Client: What is the target?

Consultant: A nucleotidyltransferase domain-containing protein from a Candidatus Woesearchaeota archaeon, possibly just one domain of it. The site is a largely helical surface, rich in aromatic side chains, with an adjoining loop.

Client: The target sequence is: MNIKSIVSQLRKLDTKHRIKFILLFGSSATGKNTPMSDIDIAVYYEGTKEERFRFRMKASGHLPDKADVHIFQDVPLTVQKEMLQGKVVYVGDKNVLYDKNFRVMKEFNRFEKYYNECIEAYETA

The starting minibinder is: SKALRKLLKELRKKADAIFAEAMDKVQEVGESEEGIDEIEENLKQRMQAHAEEAKRRVRELKAAEAQ

The two are predicted to dock like this:
């Protein structure tokens, strides 16, 4: 099953149109994947935490084992940044995608500067 | 030197842990600006403290190896 088929299946399961974007990330997004590699997929699903969990479980049950589905809202900021650096494979609402991309990059950069300053301080000591 | 590389790895690991803790807290508070500001200030202070201690350890090691 390729990414287009996975996206089609996810959209078919999303009867209430809650998916706002889908990203392909990890080795599959960089073209470094092998036939044994997992296909890492991020889904932004508008709903409560319970609804997101149920959708993730439902999606995992309808997809091949190598397809690893993640809910964008339920992972740490560092993982969200990695996801957004991948490939956009479906957009249900571009304003949501642009807003989340802006916010994630803004917040990550806001905090990363203190980490970088720390590293640079002692590496030049 | 092998000792310096080992020290730098240890210092990086602690900096990574401090950063990771802040990122976990950001996820917990969501979009609260006051919560985000508090996490940012705490991260800044912890990173500055780690940097000062890390510089001290690097300088001491380099001085010891110069003997």
């Amino acid at each position: 099953m390729n990414i287009k088929s996975i996206v089609s299946q996810l959209r078919k399961l999303d009867t209430k149109h809650r998916i706002k974007f889908i990203l392909l990330f990890g080795s599959s997004a960089t073209g470094k994947n092998t036939p044994m590699s997992d296909i890492d997929i991020a889904v932004y699903y508008e709903g409560t935490k319970e609804e997101r969990f149920r959708f993730r479980m439902k999606a995992s049950g309808h997809l091949p084992d190598k397809a690893d589905v993640h809910i964008f809202q339920d992972v740490p900021l560092t993982v969200q940044k990695e996801m957004l650096q991948g490939k956009v494979v479906y957009v249900g609402d571009k304003n949501v995608l642009y807003d989340k991309n802006f916010r994630v990059m803004k917040e990550f950069n806001r905090f990363e500067k203190y980490y970088n300053e720390c590293i640079e301080a002692y590496e030049t000591a | 030197s092998k000792a310096l590389r080992k020290l730098l790895k240890e210092l990086r690991k602690k900096a990574d842990a401090i950063f990771a803790e802040a990122m976990d807290k950001v996820q917990e508070v969501g979009e609260s600006e006051e919560g985000i500001d508090e996490i940012e200030e705490n991260l800044k202070q912890r990173m500055q403290a780690h940097a000062e201690e890390a510089k001290r350890r690097v300088r001491e090691l380099k001085a010891a190896e110069a003997q």

Consultant: All structures and binding changes here are computed, not measured. The binder ends at residue 67, so higher numbers always belong to the target.

Client: The first trial makes Glu33Leu and Val58Leu in the binder's second helix. Glu33 has no steady contact, and Val58 grazes Tyr122 and Ala125. Would they disrupt binding?

Consultant: No, predicted binding looks undisturbed. Leu58 rests on Tyr122, but Lys55 loses Ala125, perhaps an even trade. Leu33 stays unengaged. The starting design remains the current lead.

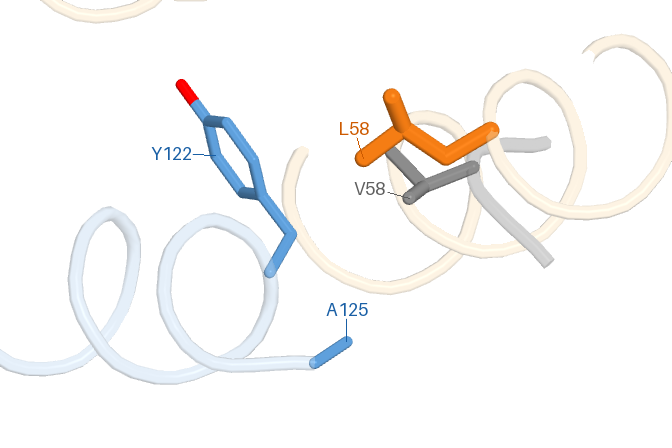
Val58Leu beside Tyr122 and Ala125, with the old side chain gray, the new one orange and target residues blue. Throughout, dashed lines are the polar contacts of just the one model drawn; some don't hold up in repeat predictions, and the text doesn't count them.

Client: Next come Met23Trp and Ala54Leu. Met23, in the first helix, touches Leu77 and Phe111; Ala54 touches Tyr122. Is affinity gained or lost?

Consultant: Predicted affinity falls. Trp23 additionally reaches Thr78, Glu107 and Phe108, and Leu54 keeps Tyr122, but the binder shifts, breaking Arg12's salt bridge to Glu123. The added bulk may fit poorly.

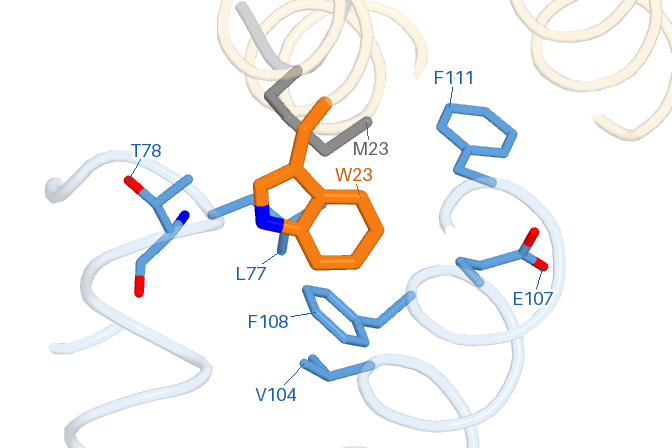
Met23Trp among Leu77, Phe108 and Phe111.

Client: Leu11 lies against Tyr122, and Glu31, in the binder's loop, brushes Lys100 and Arg103. Are Leu11Gln and Glu31Gln bad news?

Consultant: Neither good nor bad, by prediction. Gln11 still meets Tyr122, suggesting some polarity is tolerated there. Gln31 has no lasting contact.

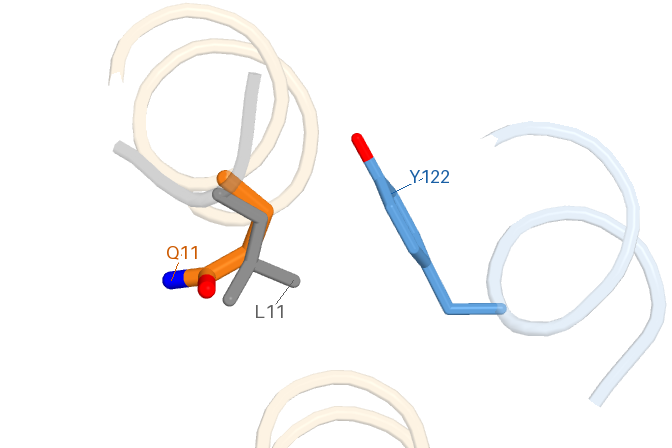
Leu11Gln beside Tyr122.

Client: Asp16 hydrogen-bonds to Tyr115. Glu40 touches Phe111, salt-bridges Arg110 and hydrogen-bonds to Tyr114. Would Asp16Glu with Glu40Ile disrupt binding?

Consultant: Yes, modelled binding weakens. Both new residues touch the same neighbours, but all three polar links vanish, which may explain the decline.

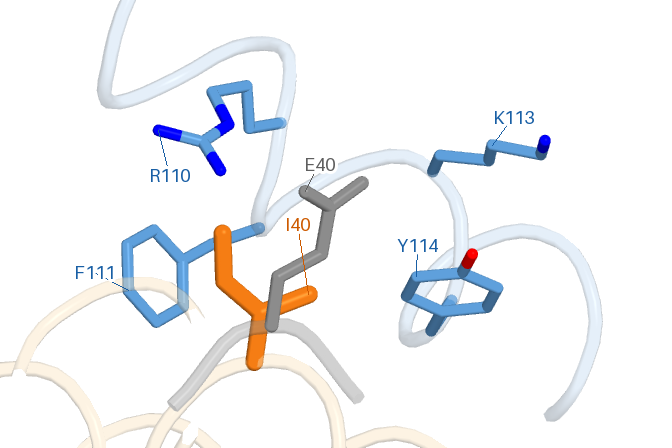
Glu40Ile near Arg110, Phe111 and Tyr114.

Client: Arg12 touches Ile119, bonds to Tyr122 through backbone and pairs with Glu123; Met23 contacts Leu77 and Phe111. What do Arg12Val and Met23Glu do to affinity?

Consultant: Predicted affinity drops sharply, with no reliable placement of the binder. Losing a salt bridge or putting charge against a hydrophobic patch could each be responsible.

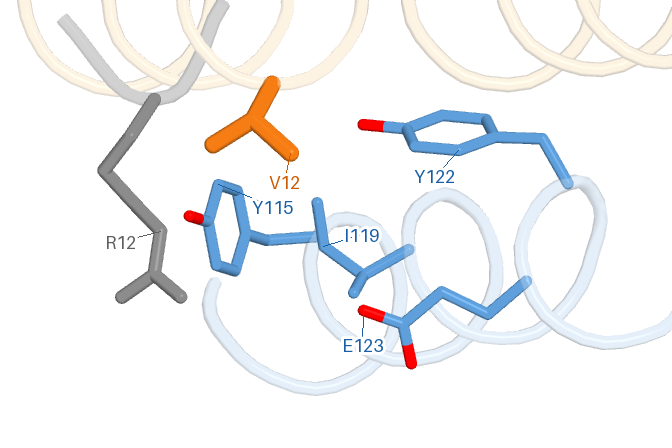
Arg12Val near Ile119, Tyr122 and Glu123.

Client: Back to Asp16, on Tyr115, and Glu40, on Arg110, Phe111 and Tyr114. Do Asp16Ser and Glu40Ala spell trouble?

Consultant: No, the prediction is about level. Ser16 keeps the hydrogen bond, while Ala40 touches Arg110 and Phe111 without polar links. Glu40's bonds therefore seem dispensable, and the bond from position 16 may matter more.

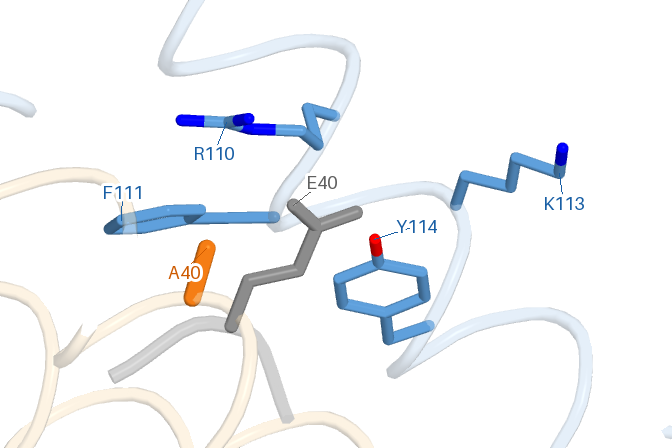
Glu40Ala near Arg110, Phe111 and Tyr114.

Client: Leu8 rests on Tyr122, and Ile36 on Phe111. Would Leu8Phe and Ile36Leu upset binding?

Consultant: No, computed binding holds steady. Both keep their partners, and Phe8 adds Glu123. These hydrophobic swaps probably do much the same job.

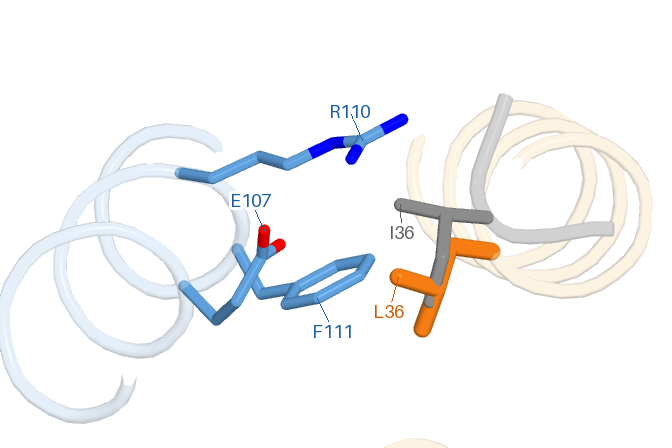
Ile36Leu near Glu107, Arg110 and Phe111.

Client: His50 touches Cys118, while Lys55 lies along Ala121, Tyr122 and Ala125. Do His50Phe and Lys55Met gain or lose affinity?

Consultant: They are predicted to lose it. The binder sits differently, with Phe50 on Phe111 and Met55 on Cys118. The extra hydrophobicity may encourage another, poorer arrangement.

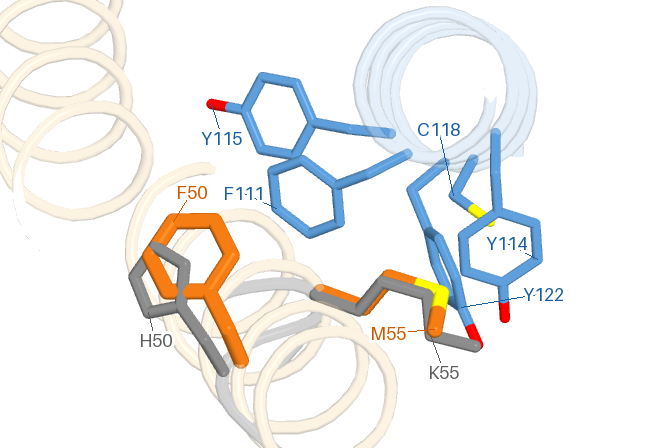
Lys55Met and His50Phe near Phe111, Cys118 and Tyr122, with the old binder laid onto the new pose.

Client: Glu40 engages Arg110, Phe111 and Tyr114, and Leu43 touches the latter two. Are Glu40Asp and Leu43Phe bad news?

Consultant: No, the prediction is good news, and this becomes the current lead. Asp40 keeps the salt bridge but releases Tyr114. Phe43 meets Phe111, Tyr114 and now Tyr115, while Ala22 gains Phe111. A ring plausibly fills this aromatic cluster better, though neither edit appears alone.

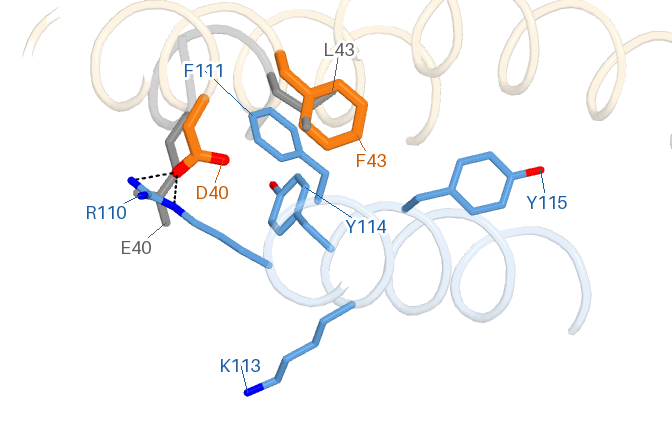
Glu40Asp and Leu43Phe against Arg110, Phe111, Tyr114 and Tyr115.

Client: In the current lead, Ala22 touches Phe111 and Ile36 touches Glu107. Would Ala22Ser and Ile36Val disrupt binding?

Consultant: Yes, severely in the prediction, leaving no dependable pose. A hydroxyl beside Phe111 or reduced packing at 36 might contribute, but there are no contacts to settle it.

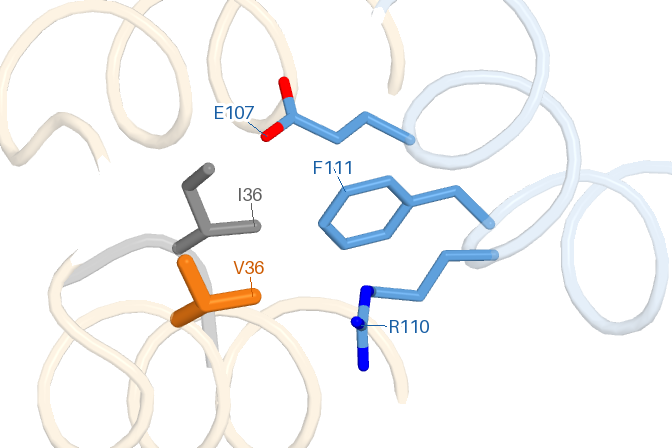
Ile36Val near Glu107, Arg110 and Phe111.

Client: Phe43 contacts Phe111, Tyr114 and Tyr115; Met47 spans those tyrosines and Cys118. How does affinity fare with Phe43Asn and Met47Ala?

Consultant: Expected affinity falls steeply, and the binder's position becomes uncertain. Removing two large nonpolar side chains probably hollows out the interface's centre.

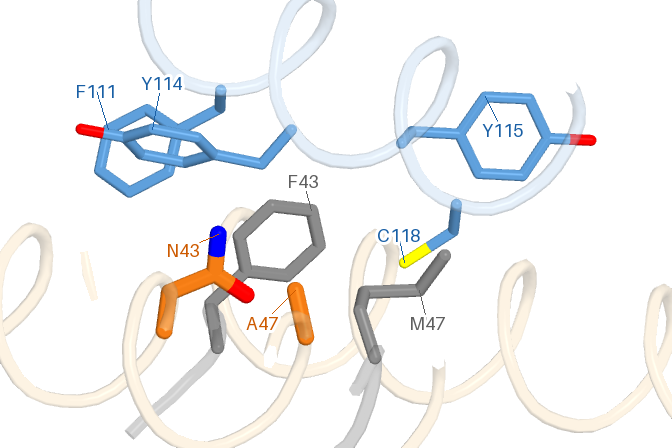
Phe43Asn and Met47Ala facing Phe111, Tyr114, Tyr115 and Cys118.

Client: Leu11 touches Tyr122 and now bonds to it through backbone. Phe19 nestles among Phe108, Phe111, Glu112 and Tyr115. Are Leu11Val and Phe19Arg bad news?

Consultant: Yes, very bad by prediction. Val11 keeps the contact without the bond. Arg19 retains Tyr115 and salt-bridges Glu112 but loses both phenylalanines, so charge seems a poor substitute for aromatic packing.

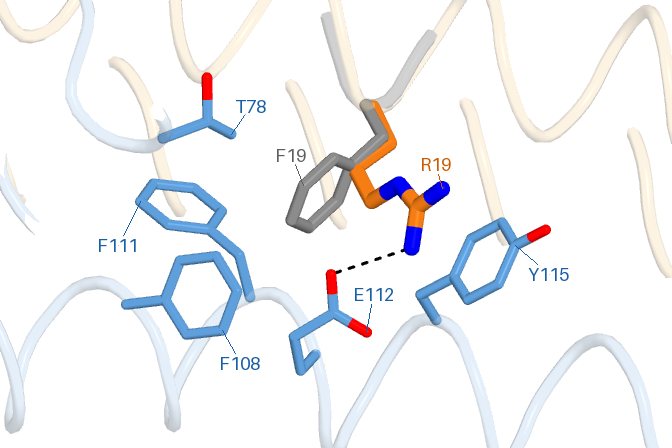
Phe19Arg among Phe108, Phe111, Glu112 and Tyr115.

Client: Asp16 bonds to Tyr115, and Val26 touches Leu77 and Phe111. Would Asp16Glu and Val26Leu impair binding?

Consultant: Yes, modelled binding is much weaker. Glu16 hardly reaches Tyr115, and Leu26 loses Leu77. Both declines involving Glu16 lack that hydrogen bond, hinting that glutamate is too long, though Leu26 may share the blame.

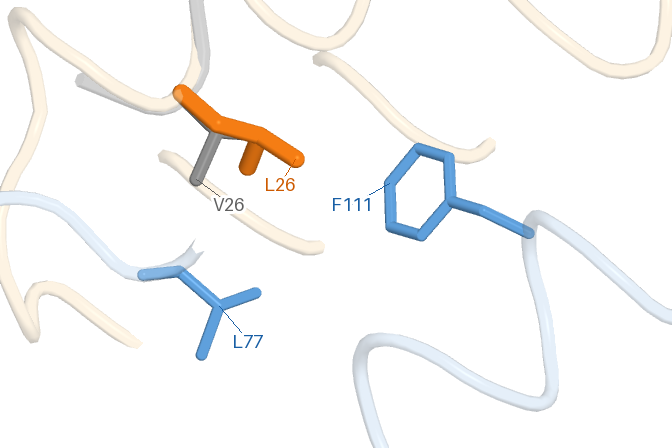
Val26Leu near Leu77 and Phe111, with the old binder laid onto the new pose.

Client: Phe19 occupies its aromatic pocket, and His50 now touches and hydrogen-bonds to Tyr122. Do Phe19Leu and His50Gln gain or lose affinity?

Consultant: The predicted loss is large. Leu19 keeps Phe111 and Tyr115 but misses Phe108 and Glu112, while Gln50 trades Tyr122 for Cys118. Hydrophobicity alone may not suffice at 19.

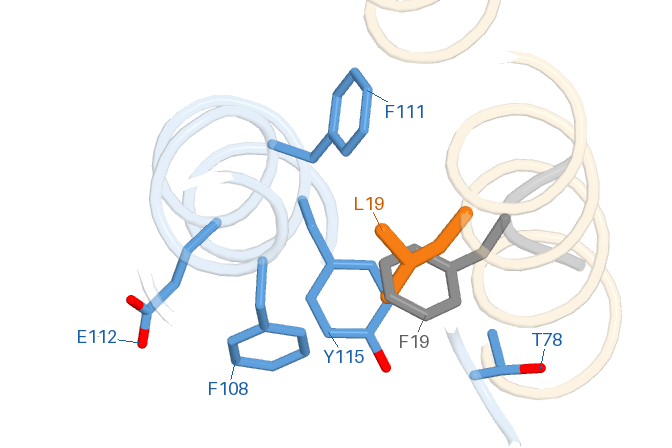
Phe19Leu among Phe108, Phe111, Glu112 and Tyr115.

Client: Asp24 grazes Pro76. Gln27 bonds to Gln73's backbone and lies along Asp74, Val75 and Pro76. Are Asp24Ser and Gln27Thr bad news?

Consultant: No, predicted binding improves, making this the current lead. Ser24 still only grazes Pro76. Thr27 bonds to Val75's backbone and touches Val75, Pro76 and Leu77, while Met23 gains a backbone-to-backbone bond with Leu77. Shorter side chains may let the helix settle closer to the target's loop.

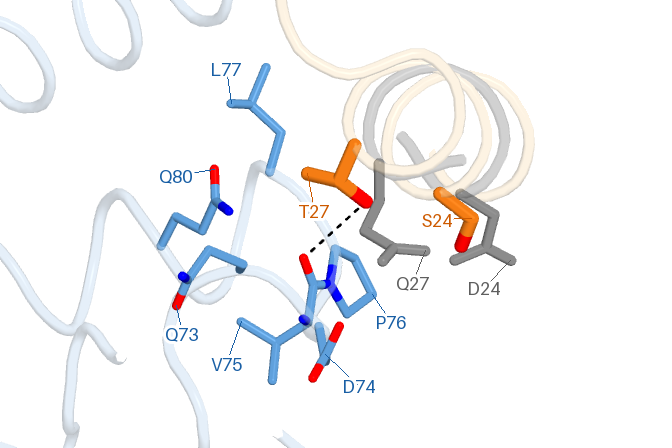
Gln27Thr and Asp24Ser beside Gln73, Val75, Pro76 and Leu77.

Client: With Phe19 in its pocket and Thr27 on that loop, would Phe19Val and Thr27Asn disrupt binding?

Consultant: Yes, the computed setback is large. Val19 picks up Thr78 but loses Phe108 and Glu112. Asn27 holds nothing steadily, and Met23's backbone bond disappears. Both footholds appear weakened.

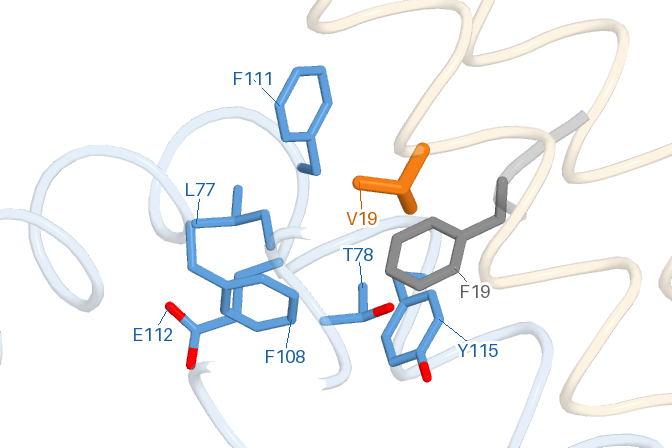
Phe19Val near Thr78, Phe108, Phe111 and Tyr115.

Client: Asp40 pairs with Arg110 and touches Phe111; His50 bonds to Tyr122. Where do Asp40Glu and His50Phe leave affinity?

Consultant: Far lower by prediction, without a trustworthy pose. Glutamate served at 40 in the starting design, so suspicion leans toward Phe50, which lacks histidine's hydrogen-bonding groups.

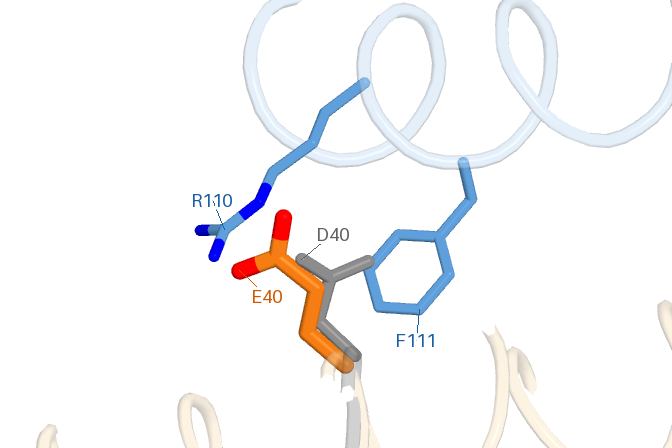
Asp40Glu near Arg110 and Phe111, with the variant laid onto the earlier design's pose.

Client: Glu31 now salt-bridges Lys100 and touches Arg103, close to the like-charged Asp99. Is Glu31Arg, with Phe19Val in the aromatic pocket, bad news?

Consultant: Yes, predicted binding suffers greatly. Val19 again misses Phe108 and Glu112, and Arg31 has no stable partner, perhaps repelled by Lys100 and Arg103. Every Phe19 replacement fares badly, although each comes with another edit.

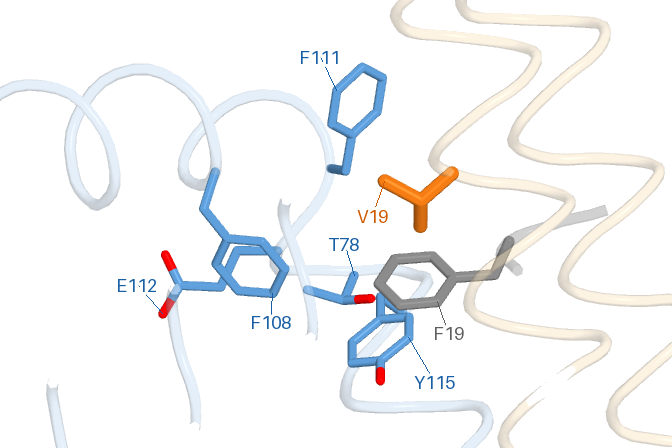
Phe19Val beside Thr78, Phe108, Phe111 and Tyr115.

Client: Which design is best overall?

Consultant: The one carrying Asp24Ser, Gln27Thr, Glu40Asp and Leu43Phe. It is predicted to bind far better than the start, with a confidently modelled interface.

Its sequence is: SKALRKLLKELRKKADAIFAEAMSKVTEVGESEEGIDEIDENFKQRMQAHAEEAKRRVRELKAAEAQ

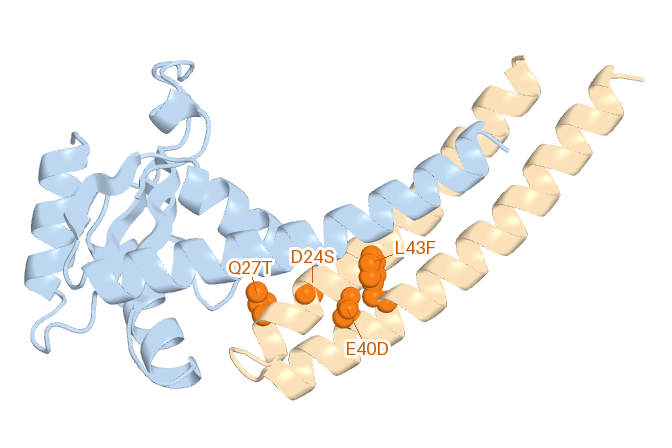
The final complex, with the target pale blue, the binder pale orange and side chains changed from the start as orange spheres.

Client: What does this target want from a binder?

Consultant: The predictions favor large nonpolar side chains over its Phe108, Phe111, Tyr114 and Tyr115: the binder's Phe19, Phe43, Met23 and Met47, flanked by compact Ala22 and Val26. Around that core they favor Thr27 against the target's loop, a short hydrogen-bonding residue at 16, His50 by Tyr122, and salt bridges from Arg12 to Glu123, Glu31 to Lys100, and Asp37 and Asp40 to Arg110.

Because the edits come in pairs, individual blame is tentative, but the predictions argue against shrinking or charging the core, oversizing position 23, lengthening 16, or replacing His50.